Biochemist: The site features a histidine on a helix of the target, a secretin/TonB short N-terminal domain-containing protein from Gammaproteobacteria. The binder is a nanobody, numbered sequentially rather than by an antibody scheme.

Target: MWKLVFSAVLSSSLLLNGCAPSQTSSIPDLGGNCDKIASYNIDFKRFDEVAQQLVHATGCMIETDLSKYGHIQPHRIRGTMSIRQALRIAIQGTPLKIIHEEKNKITIGQQ

Starting nanobody: EVQLVESGGGLVQAGGSLRLSCVASGITISNRYIAWYRQPPGNERDWVATIYGSDTRYADSVKGRFTVSRDNAKNTLYLQMNSLEPEDTATYYCWDFRSNIWGQGTLVTVSS

Here is the predicted structure of the unmutated complex.
């Protein structure tokens, strides 16, 4: 039904390094798996399903406690973006927060 | 309790092949997002491949050389590694995303 659509737009985010505009976003770019740009159309009712799709799509590690948080209904993700932005959209309006961000790993939890 | 045990690592010449195994217990791997990661000496863990159902994904650095497969009867995930290069030297781990459980790892050393 809704499927994660990978597009090869990796080059667009990487190609911005040389002639990129000033960074005005709070979204980091650390040059790793969590920074790959992909096209998403995800409308799962559970956070654990969304997180699994994002890990599968990118290889970006999402470290979280799914026994506590897996059932939380995330916001729909639609558009072309990095997994960092996708996660920010998914957790909007939920108790979840991004605790820590690394090149290839994002930690999600409360506070 | 979820447990993942990797095996099959070793010393191999460049251009050679190895098959890694990840035996799972406490879960049924056919219903899970399972990934292979590797940690080169002195570096962070880096993604290699992921499998869910019949859908497989690979890091660009290993596409065409590595193949993930699964034997559901043995509850075992495989990583077939062909055309190995010295930069493939790493400890290889399997990871179950849902439980956040890692195996102990198996060392692959590719000599030139």
């Amino acid at each position: 039904m809704w499927k994660l659509v990978f597009s090869a737009v990796l080059s667009s985010s990487l190609l911005l390094n040389g002639c990129a505009p000033s960074q005005t976003s709070s979204i980091p770019d650390l040059g790793g798996n969590c920074d790959k740009i992909a096209s998403y159309n995800i409308d799962f009712k559970r956070f654990d399903e969304v997180a699994q799709q994002l890990v599968h799509a990118t290889g970006c590690m999402i470290e979280t406690d799914l026994s506590k948080y897996g059932h939380i209904q995330p916001h729909r993700i639609r558009g072309t973006m990095s997994i960092r932005q996708a996660l920010r959209i998914a957790i909007q309006g939920t108790p979840l927060k991004i605790i820590h961000e690394e090149k290839n790993k994002i930690t999600i939890g409360q506070q | 309790e979820v447990q993942l045990v990797e095996s099959g690592g070793g010393l191999v010449q460049a251009g050679g092949s190895l098959r890694l195994s990840c035996v799972a217990s406490g879960i049924t791997i056919s219903n899970r997002y399972i990934a292979w990661y590797r940690q080169p000496p002195g570096n962070e863990r880096d993604w290699v491949a992921t499998i869910y159902g019949s859908d497989t994904r690979y890091a660009d650095s290993v596409k065409g050389r590595f193949t993930v497969s699964r034997d559901n009867a043995k509850n075992t995930l495989y990583l077939q590694m062909n055309s190995l290069e010295p930069e493939d030297t790493a400890t290889y781990y399997c990871w179950d995303f849902r439980s956040n459980i890692w195996g102990q790892g198996t060392l692959v050393t590719v000599s030139s």

What surrounds that histidine?

Structural biologist: It is the target's H56, met by the binder's Y33 from CDR1 and T50, D55 and R57 from CDR2. Nearby, CDR3 covers the target's V55 and reaches its D48. Every structure and outcome here is computed, not measured.

Biochemist: The binder's T50 rests against the target's H56. What does T50Q do?

Structural biologist: It is expected to reduce affinity sharply. No reliable pose emerges, perhaps because glutamine is too long for the space beside the histidine.

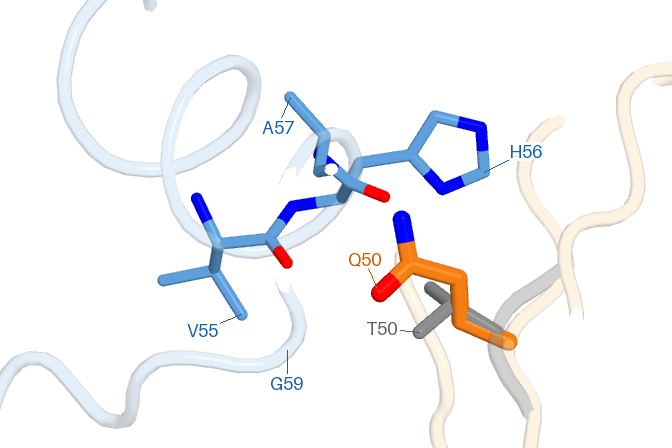
T50Q overlaid on the earlier pose near target V55, H56, A57 and G59, with the old side chain gray, the new one orange and target residues blue. Throughout, dashed lines are the polar contacts of just the one model drawn; the text follows the consensus of the predictions, so the two can differ.

Biochemist: And T50Y, putting a ring against that histidine?

Structural biologist: The predicted effect is strongly negative, again without a dependable pose. Both replacements are larger than threonine, which suggests limited room.

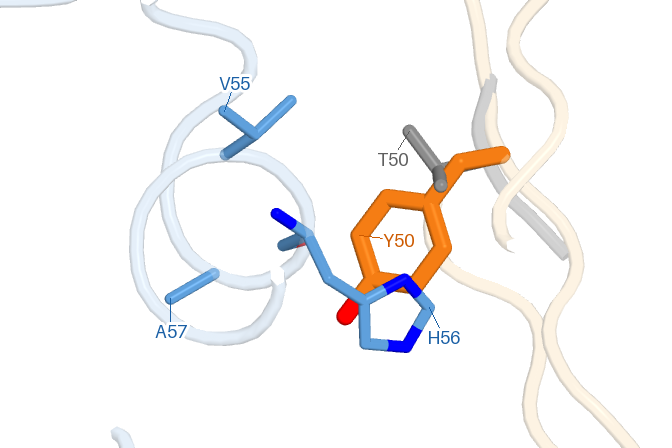
T50Y overlaid on the earlier pose near target V55, H56 and A57.

Biochemist: The binder's Y33 lies against target Q52, Q53 and H56, hydrogen bonding to Q53, while its I51 grazes H56. What about Y33H/I51P?

Structural biologist: The pair is predicted to be very harmful, and the binder cannot be placed with confidence. Histidine offers less surface and proline may distort the backbone, but their effects cannot be separated.

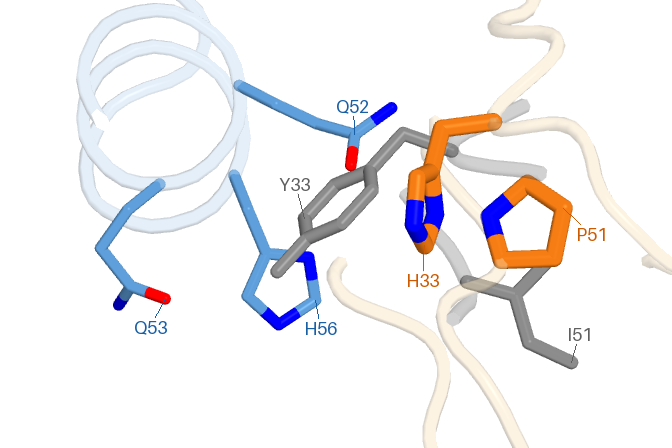
Y33H/I51P with target Q52, Q53 and H56.

Biochemist: Y33K/R57I replaces that tyrosine and the CDR2 arginine leaning on target H56. How does it fare?

Structural biologist: Predicted affinity drops steeply, and the pose is uncertain. Two of the histidine's neighbors change at once, so either could be responsible.

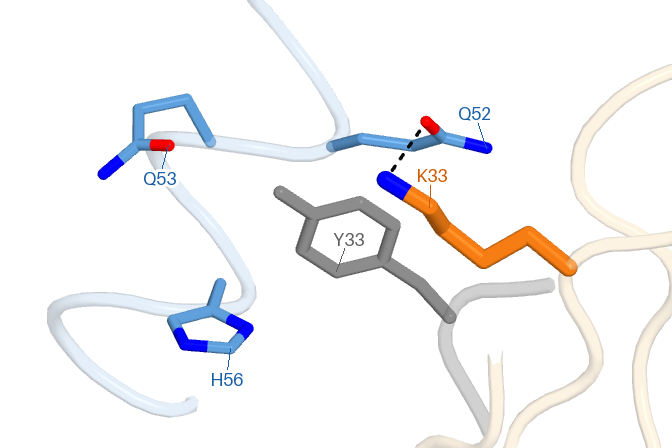
Y33K from the double mutant, with target Q52, Q53 and H56.

Biochemist: Y52F/R57N changes the same arginine, plus a CDR2 tyrosine that only brushes target H56. What happens?

Structural biologist: The predicted effect is positive, and this becomes the working design. The binder's N57 hydrogen bonds to the backbone of H56, its F52 makes no consistent contact, and its Y33 stops packing on target Q53. A short amide may suit that exposed backbone, though neither change is isolated.

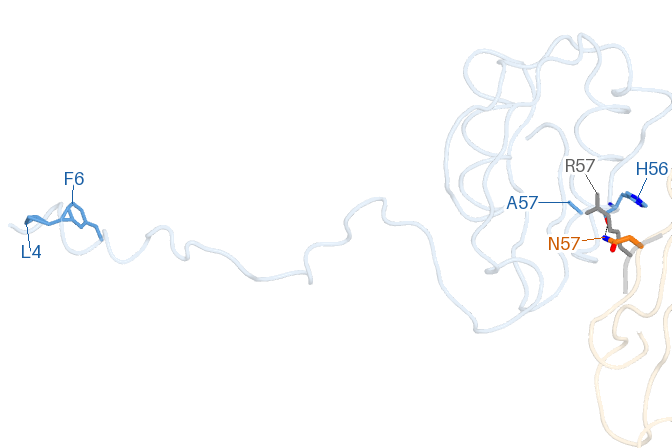
R57N with target L4, F6, H56 and A57.

Biochemist: In CDR3, F97 contacts target A51, Q52, V55, I62 and L66. What comes of F97L?

Structural biologist: It is expected to enhance affinity greatly, so it joins the working design. Leucine touches only Q52 and V55, but the binder's R98 gains backbone-to-backbone hydrogen bonds with target L66 and S67. The smaller side chain may let the loop settle closer. That apparently outweighs losing a hydrogen bond from T50 to target H56 and bringing the binder's E44 near the like-charged target E102.

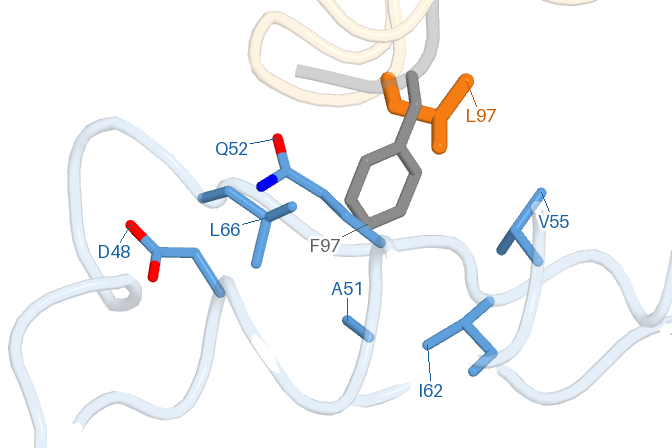
F97L with target D48, A51, Q52, V55, I62 and L66.

Biochemist: L97H/N100I alters that leucine and a CDR3 asparagine at the edge of target E63 and T64. What is the outcome?

Structural biologist: A large predicted loss, with no trustworthy pose. Polarity is added beside the target's V55 and removed beside its E63, and either might be costly.

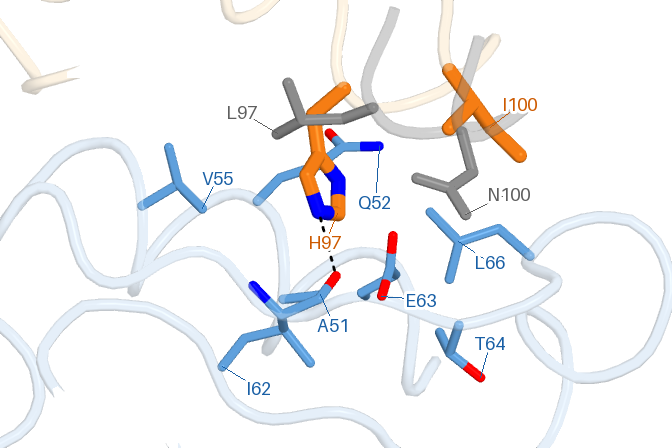
L97H/N100I with target A51, Q52, V55, I62, E63, T64 and L66.

Biochemist: And L97H alone, replacing the leucine against target Q52 and V55?

Structural biologist: That too is predicted to be very harmful. Histidine keeps those contacts, adds target A51 and L66, and hydrogen bonds to the backbone of I62. Like phenylalanine, it touches more yet fares worse than leucine, suggesting that a ring fits poorly in this largely nonpolar pocket.

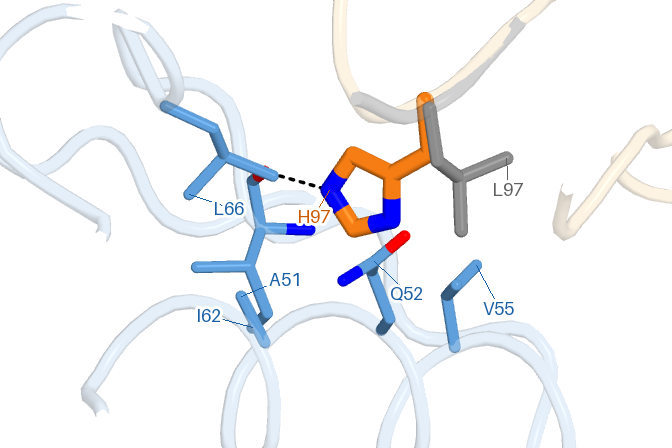
L97H with target A51, Q52, V55, I62 and L66, the old binder overlaid on the new pose.

Biochemist: Y33F/L97A trims the tyrosine on target Q52 and H56 and the leucine on Q52 and V55. How does that compare?

Structural biologist: It is expected to reduce affinity. The binder's F33 keeps the tyrosine's partners and adds V55, while A97 merely skims target T64 and L66. An underfilled pocket is plausible, but the missing hydroxyl could also matter.

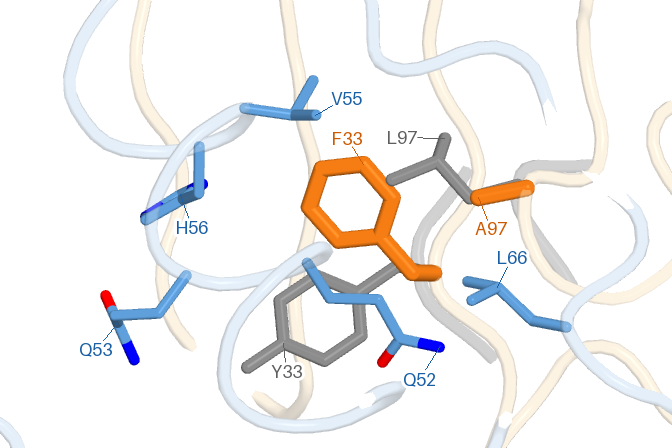
Y33F/L97A with target Q52, Q53, V55, H56 and L66.

Biochemist: What does Y33K do by itself to that contact with target Q52 and H56?

Structural biologist: Its predicted effect is strongly negative, leaving no convincing pose. A flexible, charged chain probably cannot replace the ring's flat surface.

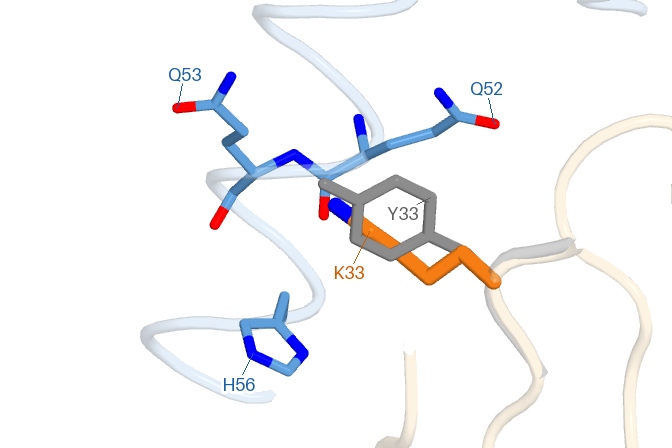
Y33K overlaid on the earlier pose near target Q52, Q53 and H56.

Biochemist: R32 in CDR1 has no regular contact with the target. What about R32H?

Structural biologist: Predicted affinity falls a long way. Histidine makes no regular contact either, but the binder's R98 loses its backbone bonds to target L66 and S67. The effect looks indirect, and the contacts do not reveal its route.

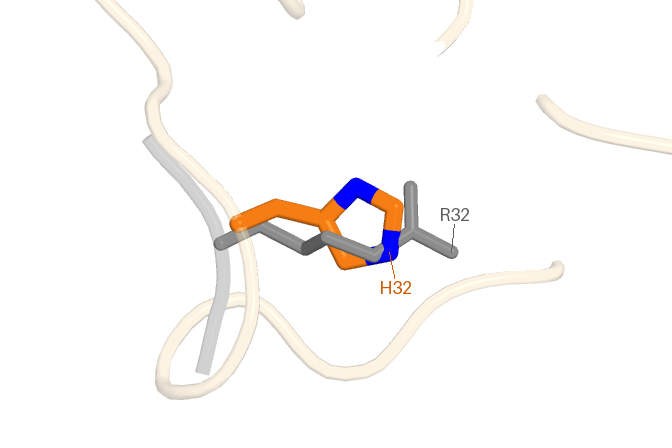
R32H, with no target residue close enough to draw.

Biochemist: Besides those backbone bonds, R98 packs against target D48 and L66 and forms a salt bridge with D48, near the positive R46. What does R98K give?

Structural biologist: The change is predicted to be harmful, so arginine stays. Lysine retains the salt bridge and the S67 backbone bond, but loses the hydrogen bonding to L66 and the packing on D48. Charge alone seems insufficient.

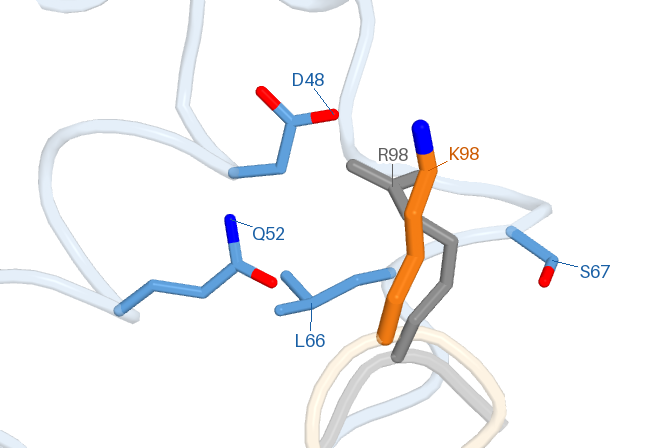
R98K with target D48, Q52, L66 and S67.

Biochemist: Next door, the binder's S99 lightly touches target S67. And S99Y?

Structural biologist: It is expected to reduce affinity severely. Tyrosine packs against S67, while the binder's N57 loses a hydrogen bond to the backbone of target A57. The bulk may shift the whole nanobody, though that is an inference.

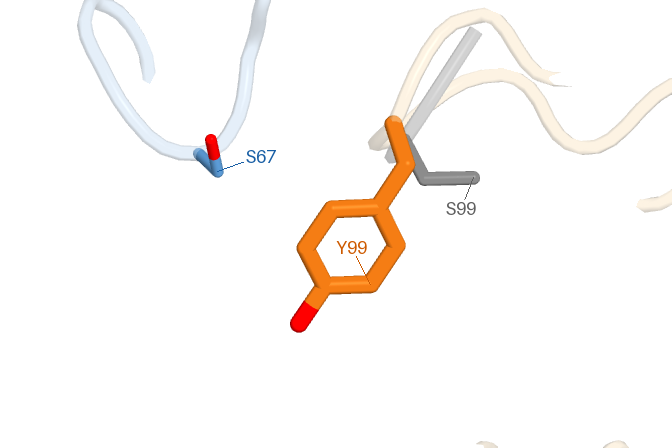
S99Y with target S67.

Biochemist: I34 in CDR1 makes no lasting target contact. How does I34M fare?

Structural biologist: It is predicted to be helpful and enters the working design. Methionine also stays off the target, but the binder's T50 now hydrogen bonds to both the side chain and backbone of target H56. Altered internal packing may position T50 better. The side-chain bond also appears in several losing mutants, so it is not a sufficient explanation.

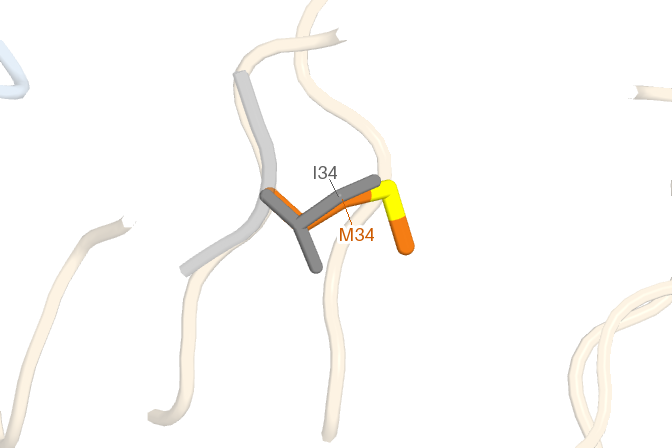
I34M, with no target residue close enough to draw.

Biochemist: With Y33 still against target Q52 and H56, what does Y33N do?

Structural biologist: The predicted effect is negative. Asparagine hydrogen bonds to the backbone of Q52, and the binder's F52 moves against Q52 and H56, but its R98 loses the backbone bond to target L66. The new contacts apparently cannot make up for the tyrosine.

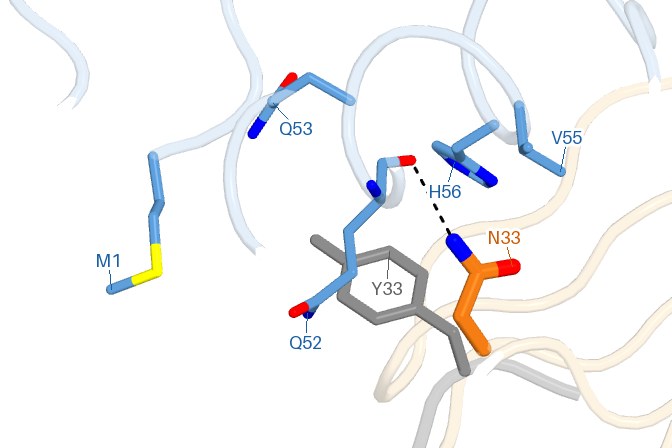
Y33N with target M1, Q52, Q53, V55 and H56.

Biochemist: Y33S/R98T changes that tyrosine and the arginine engaging target D48, L66 and S67. What follows?

Structural biologist: A large drop in predicted affinity. Serine packs only on target Q52, while threonine barely reaches Q52, L66 and S67, with no salt bridge or backbone bonds. Both losses probably contribute, in unknown shares.

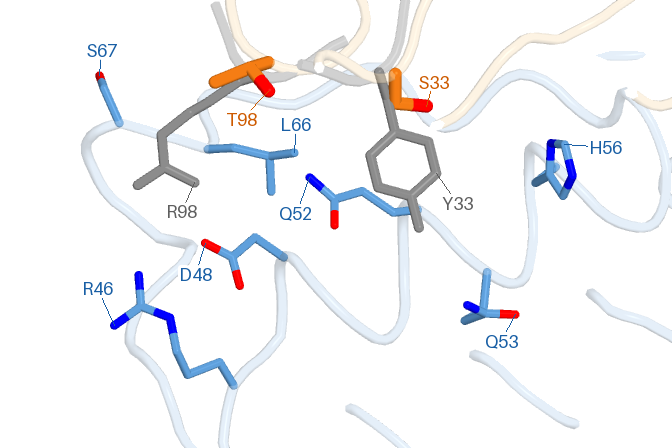
Y33S/R98T with target R46, D48, Q52, Q53, H56, L66 and S67.

Biochemist: In CDR2, T56 grazes target H56, and N57 hydrogen bonds to the backbone of target H56 and A57. What about T56Y/N57L?

Structural biologist: The pair is predicted to be very harmful, and no clear pose results. Leucine's side chain cannot make those bonds, and tyrosine might crowd the site.

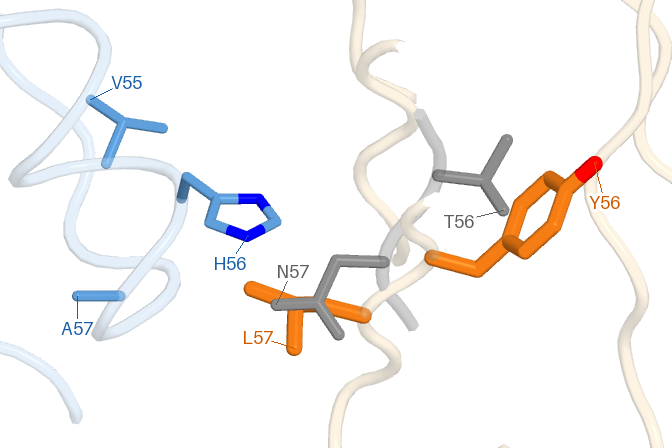
T56Y/N57L with target V55, H56 and A57.

Biochemist: Which design comes out best overall?

Structural biologist: The one carrying I34M/Y52F/R57N/F97L. Its modelled interface is confident, and it is expected to bind far better than the start.

Final nanobody: EVQLVESGGGLVQAGGSLRLSCVASGITISNRYMAWYRQPPGNERDWVATIFGSDTNYADSVKGRFTVSRDNAKNTLYLQMNSLEPEDTATYYCWDLRSNIWGQGTLVTVSS

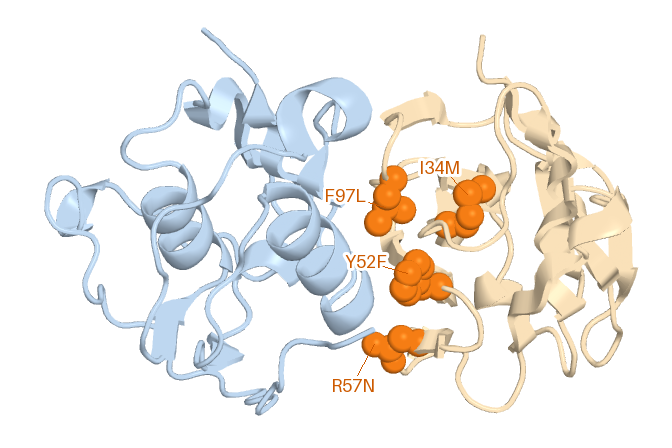
The final complex, with the target pale blue, the binder pale orange and side chains differing from the start as orange spheres.

Biochemist: So what does this target want from a binder?

Structural biologist: The predictions favor surrounding its H56 with the binder's Y33 ring, a small T50 and D55, with N57 bonding to the adjacent backbone. They favor a medium aliphatic residue, leucine, at binder position 97 against target Q52 and V55, and arginine at 98, pairing with target D48 while its backbone meets L66 and S67. The binder's Y37, W47, W95 and W102 cover the target's stretch from T58 to E63, though no mutant tests them. Away from the interface, arginine at 32 and methionine at 34 are preferred.

The predictions argue against bulk at binder positions 50 and 99, rings at 97, and lysine or small polar residues at 33. Extra contacts are a poor guide here, especially when they come at the cost of hydrogen bonds to the target's backbone.